# Varying a minibinder against chicken V-set and immunoglobulin domain-containing protein 1

Our target is the Ig-like V-type domain of V-set and immunoglobulin domain-containing protein 1 from Gallus gallus.

Target sequence: VVVTVPEKTVNVKTGGNATLLCTYTSSQPLGNFFIQWSFYSAKESQLHTIYYYSEGQSYSYGEFKDRITAATSPGNASITISNMQPSDTGSYTCEVFSPQDDAGQSQKSVIVNVL

Starting minibinder: SLEAEVWRAFDEVKAIARERGRRDDELRAAGAGDREYNRVIGPIERRSERARERLRRLIRELAASQ

In silico complex, binder last:
């Protein structure tokens, strides 16, 4: 699976929404694949899972619960995070993993600055 | 922590998938027949199914704990 994050840096105002673009392609049928978004906080120096998708079920976690809207079309792993706060500044990583196609660069990151 | 278990479970799913891929490549290169292929791959696939089920359970539990 090859993941593409076309916007390496996203700048948003406090209270605004951040759209993190992520698409993926596969040379093989994906089967039971997974999408994970994780967040590395600039302030806490700690990595957290914020979003998970598998087999038609999705989950949001922690301070991002109820703030994430995910794309629903095939090949699209993009998310929109509502009501961004300065504490949300950091690195966000999109990973798409398929047991059927584990080749290629399956994760990419975007820097989000909340001003 | 429950989040740390989710990360470990995801790492396990990935590790088993990579093991399956390596063994599939080896069997294909050796010209293995269906019986030998299934004898080698079958146990790995059963482990993979269990690991994926564990991961799904943990992601639900983590969500419920929030």
């Amino acid at each position: 699976v090859v993941v593409t994050v076309p916007e390496k840096t996203v700048n948003v105002k406090t209270g605004g929404n951040a759209t993190l673009l992520c698409t993926y392609t596969s040379s093989q049928p994906l089967g039971n694949f997974f999408i994970q978004w994780s967040f590395y906080s600039a302030k806490e120096s700690q990595l957290h899972t914020i979003y998970y998708y598998s087999e038609g079920q999705s989950y949001s976690y922690g301070e991002f619960k109820d703030r994430i809207t995910a794309a629903t079309s095939p090949g699209n792993a993009s998310i929109t995070i509502s009501n961004m706060q300065p504490s949300d500044t950091g690195s966000y990583t999109c990973e798409v993993f398929s047991p059927q196609d584990d080749a290629g660069q399956s994760q990419k990151s975007v820097i989000v600055n909340v001003l | 922590s429950l989040e740390a278990e989710v990360w470990r479970a995801f790492d396990e799913v990935k590790a088993i998938a990579r093991e399956r891929g390596r063994r599939d490549d080896e069997l294909r290169a050796a010209g293995a027949g269906d019986r030998e292929y299934n004898r080698v791959i079958g146990p790995i696939e059963r482990r993979s199914e269990r690991a994926r089920e564990r991961l799904r359970r943990l992601i639900r539990e983590l969500a419920a704990s929030q």

Every structure and binding outcome here is computed, not measured.

## 1. E3Y and L55E

We begin by making E3Y and L55E in the starting design, our first template, and predicted affinity decreases sharply. On the binder's first helix, Glu3 hydrogen bonds to the target's His48 and the backbone of Thr49. On its second, Leu55 rests against the target's Phe34 and Tyr52. The mutant cannot be placed reliably. Disrupting those hydrogen bonds or putting a charge against aromatic rings could each be costly, but we cannot separate the two.

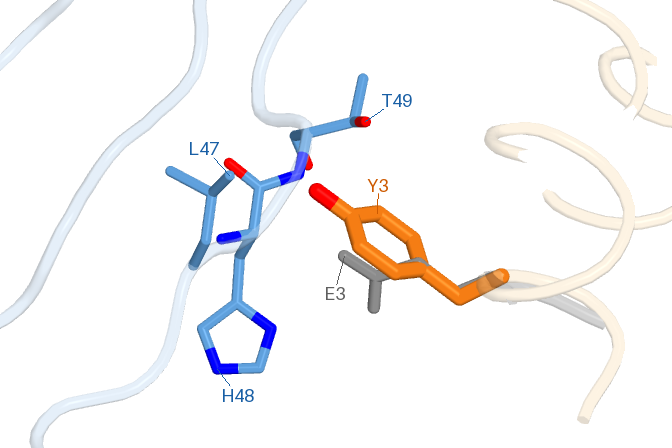
E3Y laid onto the template's pose near target Leu47, His48 and Thr49, with the old side chain gray, the new one orange and target residues blue. Throughout, dashed lines are the polar contacts of just the one model drawn; some don't hold up in repeat predictions, and the text doesn't count them.

## 2. V13S and K14G

With V13S and K14G, both on the first helix, predicted affinity decreases. In the template, Val13 grazes the target's Phe34 and Phe97, while Lys14 lies against Phe97 and forms a salt bridge with target Glu95. The mutant sits differently, its serine and glycine only brushing target Tyr52. The lost salt bridge may matter, as may glycine's tendency to loosen a helix, though neither change is tested alone.

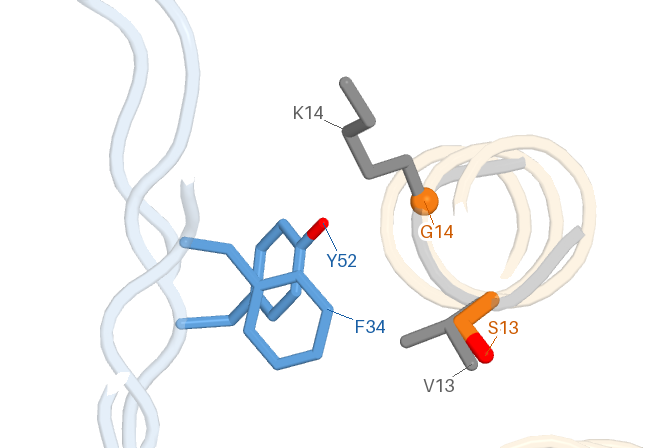
V13S and K14G near target Phe34 and Tyr52, with the old binder laid onto the new pose.

## 3. K14R

Now take K14R: predicted affinity decreases. Arginine keeps the positive charge, yet the binder adopts another pose. Where lysine meets the target's Glu95 and Phe97, arginine touches its Ser54 and pairs with Glu55. Charge alone is apparently not enough to preserve the arrangement.

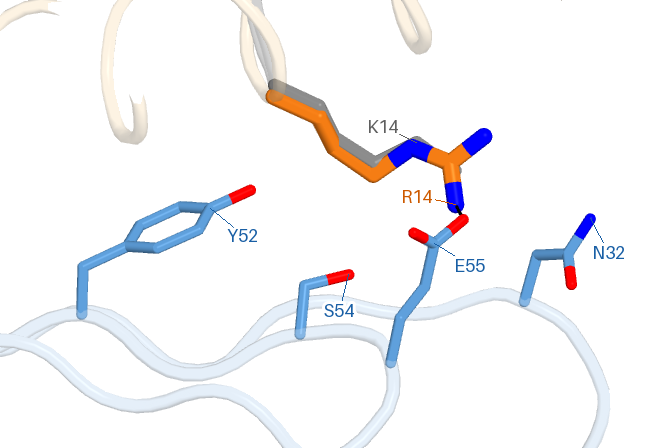
K14R near target Asn32, Tyr52, Ser54 and Glu55, with the old binder laid onto the new pose.

## 4. R60M

R60M, on the second helix, brings a large decrease in predicted affinity. The template's Arg60 lies against target Tyr59, and the mutant has no dependable pose. Methionine is also long and flexible, but it lacks the flat, charged guanidinium group that can interact favorably with an aromatic ring. That may be what is missing.

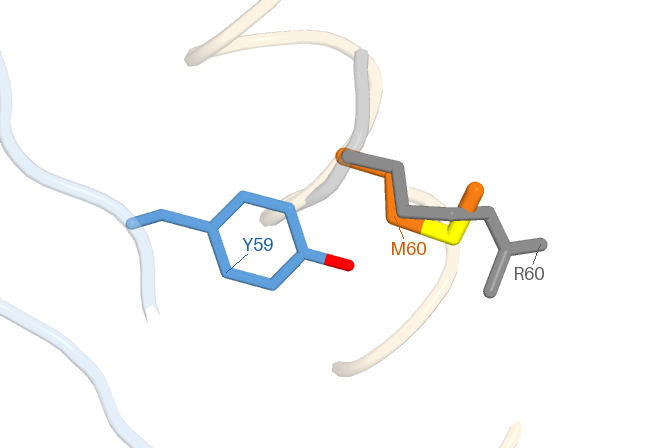
R60M beside target Tyr59.

## 5. A17V

Back on the first helix we try A17V, and predicted affinity increases. Alanine touches the target's Phe97 and Pro99. Valine keeps both and also reaches Asp102 in a target loop, which suggests that a little extra bulk fills available space in this setting. This mutant becomes the template.

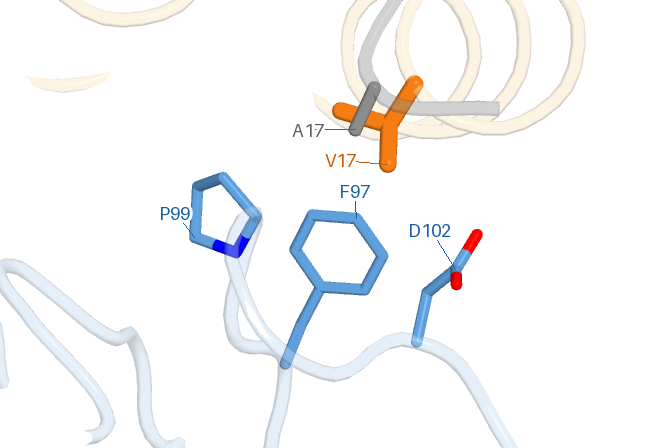
A17V with target Phe97, Pro99 and Asp102.

## 6. K14R on the Val17 template

When K14R is made with Val17 in place, predicted affinity decreases steeply. The template's lysine still meets target Glu95 and Phe97, whereas the arginine mutant finds no convincing placement. Having seen a loss in two backgrounds, we can infer that arginine's longer reach and broader tip suit this spot less well.

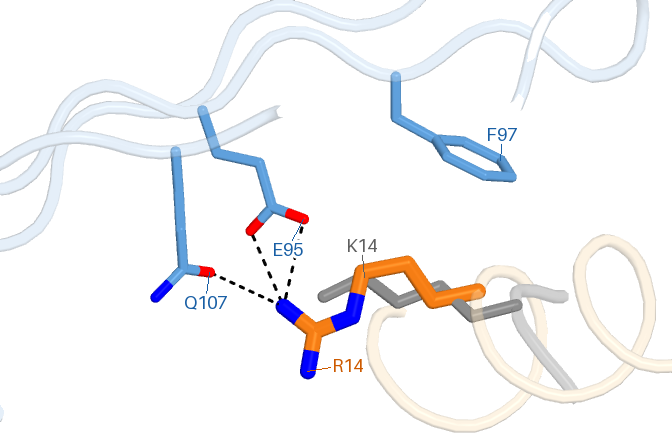
K14R with target Glu95, Phe97 and Gln107.

## 7. I59H

Next comes I59H, on the second helix, and predicted affinity decreases greatly. Ile59 nestles among the target's Phe34, Tyr52 and Tyr59, and its backbone hydrogen bonds to target Tyr61. Histidine keeps Tyr52 and the backbone bond, and adds packing and a hydrogen bond with Tyr61, but gives up Phe34 and Tyr59.

Elsewhere, binder Val6, Trp7 and Arg56 lose touch with target Tyr52, Gln36 and Phe34, respectively. An extra hydrogen bond seems poor compensation for a close hydrophobic fit.

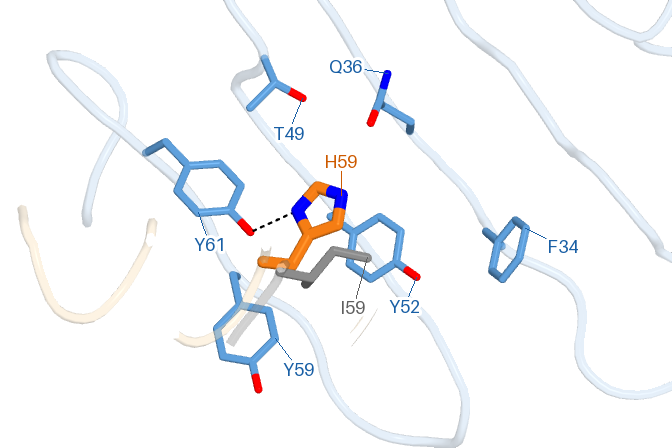
I59H among target residues including Phe34, Tyr52, Tyr59 and Tyr61.

## 8. Q66Y

At the binder's C-terminus, Q66Y decreases predicted affinity by a wide margin. Gln66, just beyond the second helix, touches target Tyr61 and hydrogen bonds to the backbone of target Gly62, while its own backbone bonds to target Lys65. The mutant's position is uncertain. Perhaps a rigid ring cannot reproduce what the flexible amide does at this loop.

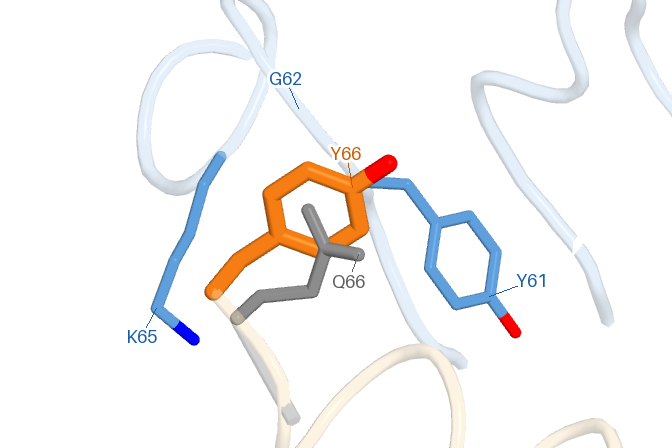
Q66Y with target Tyr61, Gly62 and Lys65.

## 9. K14I

What about K14I? Predicted affinity decreases markedly, and no trustworthy pose emerges. Lysine offers a hydrocarbon stem for target Phe97 and a charged tip for target Glu95. Isoleucine could supply the hydrocarbon but cannot form the salt bridge, so this position probably needs both features.

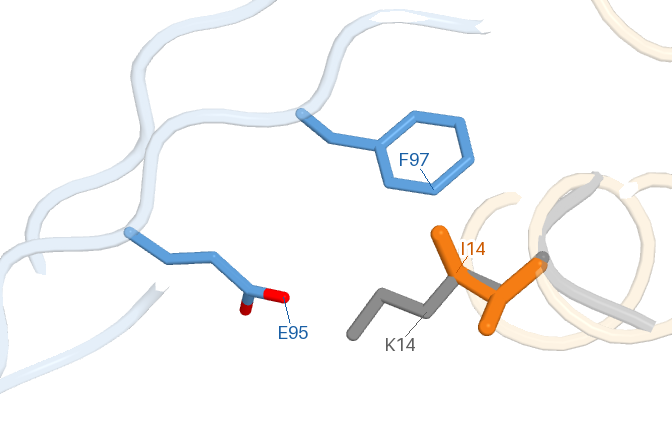
K14I laid onto the template's pose beside target Glu95 and Phe97.

## 10. F10K and R60D

Pairing F10K with R60D produces a large decrease in predicted affinity. Phe10, on the first helix, contacts the target's Gln36, Glu95 and Phe97, while Arg60 leans on target Tyr59. We have no reliable structure for the mutant. A short, negative aspartate is plausibly a poor substitute for arginine, given the R60M result, but this pair cannot tell us what Lys10 would do alone.

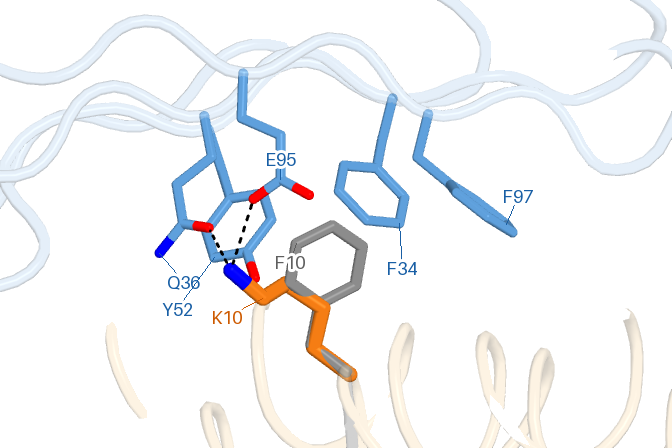
F10K with target Phe34, Gln36, Tyr52, Glu95 and Phe97.

## 11. V17L

We lengthen a side chain with V17L, and predicted affinity decreases strongly. Valine fits against the target's Phe97, Pro99 and Asp102; with leucine, the binder cannot be positioned with confidence. Since alanine and valine are both accommodated, the likely explanation is limited room beside this loop.

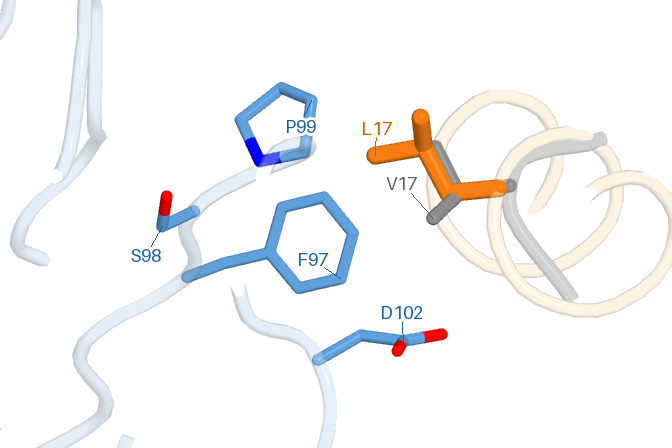
V17L laid onto the template's pose near target Phe97, Ser98, Pro99 and Asp102.

## 12. R52Y

For R52Y, on the second helix, the decrease in predicted affinity is large. Arg52 lies against target Phe34 and Pro99. You might expect tyrosine to suit such neighbors, yet the mutant has no well-defined pose. Arginine's flexibility or charge may matter, but the contacts do not settle it.

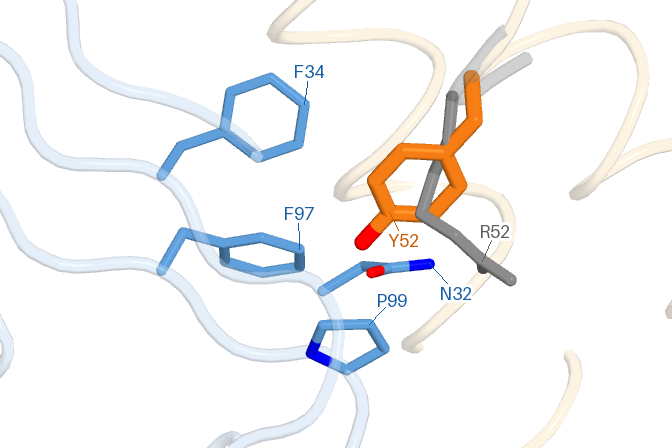
R52Y with target Asn32, Phe34, Phe97 and Pro99.

## 13. V17L and R52Y

Put V17L and R52Y together, and predicted affinity again decreases sharply. The template's Val17 and Arg52 both touch target Pro99, from different helices. The double mutant cannot be placed reliably either, so we see no sign that one change compensates for the other.

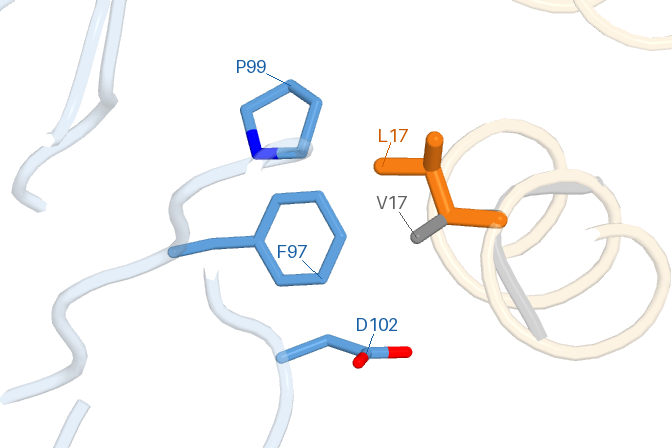
V17L laid onto the template's pose near target Phe97, Pro99 and Asp102.

## 14. W7Y and I59F

This mutant carries W7Y and I59F, and its predicted affinity decreases substantially. Trp7, on the first helix, covers the target's Gln36, Ser38 and Leu47, while Ile59 fits among target Phe34, Tyr52 and Tyr59. The new contacts are too uncertain to read. Tyrosine may cover too little surface, phenylalanine may crowd the target's rings, or both.

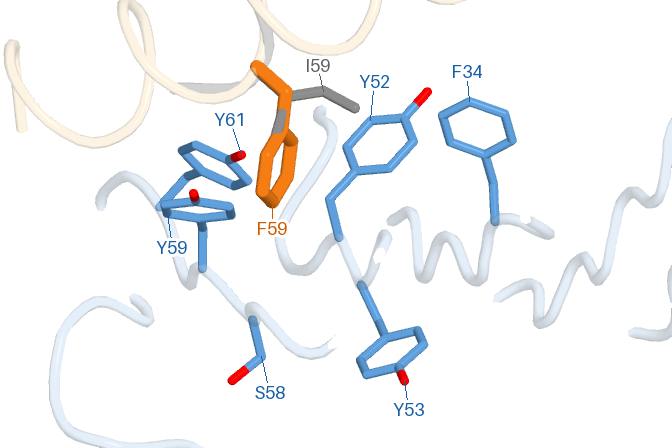
I59F laid onto the template's pose among target residues including Phe34, Tyr52, Tyr59 and Tyr61.

## 15. I59V

I59V removes a single methylene group, and predicted affinity decreases greatly. Valine retains target Tyr52 and Tyr59 and the backbone bond to Tyr61, but no longer reaches Phe34. The pose shifts: binder Val6 loses target Tyr52, and binder Phe10 loses target Glu95 and Phe97. Histidine also lost Phe34, so isoleucine's fit here may help seat both helices.

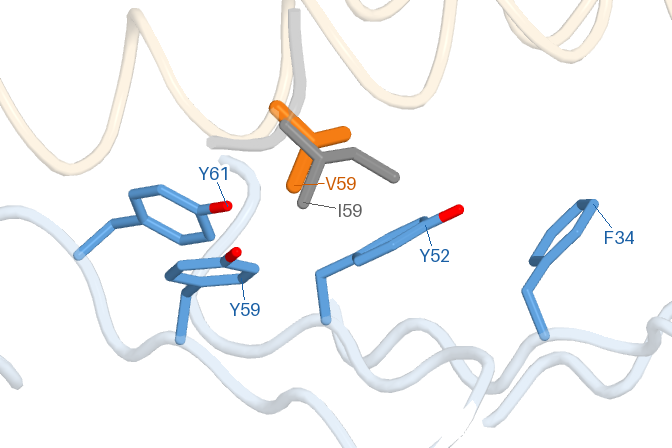
I59V with target Phe34, Tyr52, Tyr59 and Tyr61.

## 16. F10R

With F10R, predicted affinity increases. Phenylalanine simply rests against the target's Gln36, Glu95 and Phe97. Arginine keeps the Phe97 contact, hydrogen bonds to Gln36 and forms a salt bridge with Glu95, which looks like a better match for a partly polar patch.

Around it, binder Lys14 gains packing against Glu95, and binder Leu55 against Phe97. Meanwhile, binder Val17 loses Phe97, and binder Arg20 loses a hydrogen bond to the backbone of target Pro99. The template now carries Arg10 and Val17.

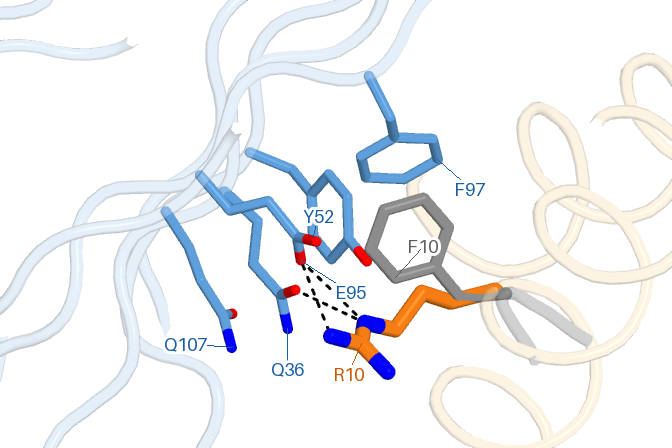
F10R with target Gln36, Tyr52, Glu95, Phe97 and Gln107.

## 17. V17A and R56V

Combining V17A with R56V increases predicted affinity. Ala17 keeps target Pro99 but lets go of Asp102. On the second helix, Val56 still touches target Phe34 and Glu55, without arginine's Ser54 contact or its salt bridge to Glu55.

Binder Val13, Arg18 and Arg52 gain contacts with target Pro99, Asp102 and Asn32, respectively, while binder Arg10 loses its hydrogen bond to Gln36. Smaller side chains may let their neighbors settle closer, although we cannot credit either change alone. Both go into the template.

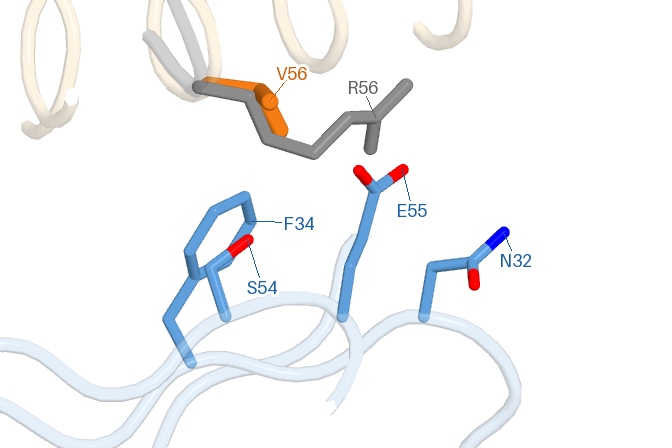
R56V with target Asn32, Phe34, Ser54 and Glu55.

## 18. E3R and K14A

Here we make E3R and K14A, and predicted affinity decreases steeply. The template's Glu3 hydrogen bonds to target His48 and the Thr49 backbone, and its Lys14 engages target Glu95 and Phe97. The mutant yields no credible placement. Arginine reverses the charge at one site and alanine removes it at the other, so either could account for the loss.

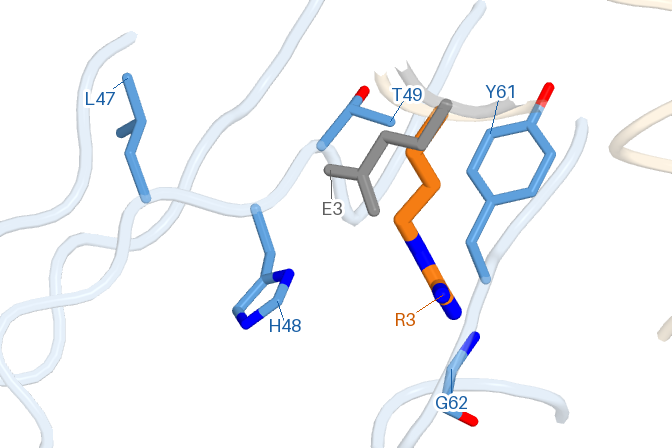
E3R laid onto the template's pose near target Leu47, His48, Thr49, Tyr61 and Gly62.

## 19. K14N

K14N leads to a large decrease in predicted affinity. Asparagine hydrogen bonds to target Glu95, but lysine's salt bridge and its packing against Glu95 and Phe97 are gone. Binder Glu3 also loses its hydrogen bond to target His48 and its packing with Thr49, and binder Arg10 its hydrogen bond to target Gln107. A short, neutral side chain appears insufficient to hold this helix as lysine does.

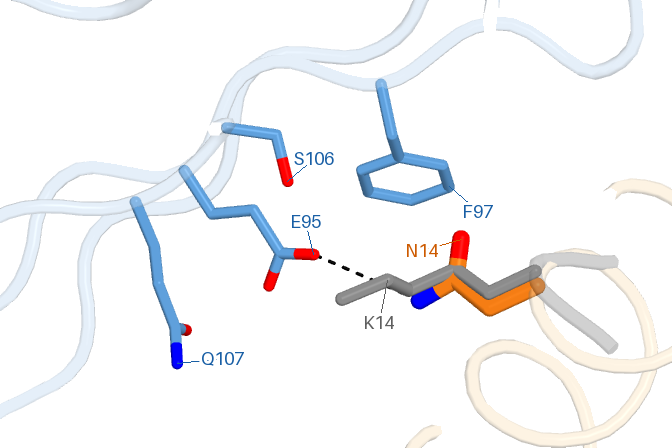
K14N with target Glu95, Phe97, Ser106 and Gln107.

## The resulting design and what the predictions favor

The best design of the series is mutant 17. With position 17 back to alanine, it differs from the start only by F10R and R56V. Its predicted affinity is far higher than the start's, and its interface is modelled with confidence.

Final sequence: SLEAEVWRARDEVKAIARERGRRDDELRAAGAGDREYNRVIGPIERRSERARERLVRLIRELAASQ

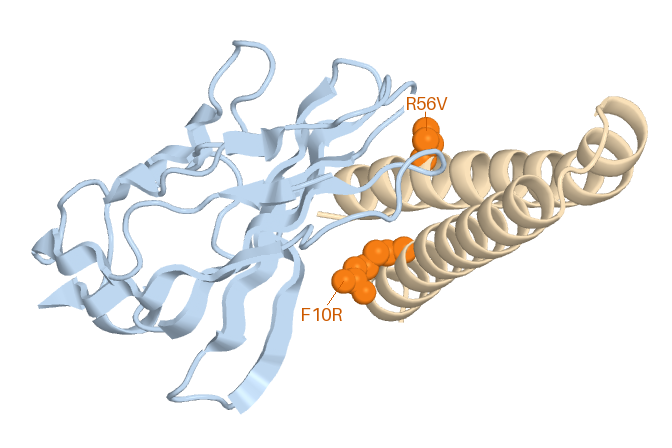
The whole final complex, with the target pale blue, the binder pale orange and the side chains changed by F10R and R56V as orange spheres.

So what does this target want? At its Glu95 and Phe97, the predictions favor long, positive side chains that can pair with the acid while lying against the ring. That means arginine at binder position 10 and specifically lysine at 14, where arginine, isoleucine and asparagine all lower predicted affinity.

At the target's aromatic cluster of Phe34, Tyr52 and Tyr59, they favor isoleucine at binder position 59, supported by Leu55 and Val56 against Phe34. Even shortening that isoleucine to valine is costly. They also favor keeping binder Arg52 and Arg60, which in the final model each combine an aromatic contact with a salt bridge to target Glu55, and Gln66, which bonds to the target's Gly62 and Lys65.

Binder Glu3 supplies hydrogen bonds at target His48 and Thr49, and Trp7 a broad ring beside them. Both look worth keeping, though, like Leu55, they are changed only in pairs. Position 17 should stay small, alanine or valine.

The predictions argue against leucine at 17, tyrosine at 52 or 66, histidine at 59, and removing the positive charge at 14 or 60. On this surface, they favor matching a side chain's length and shape as closely as its chemistry.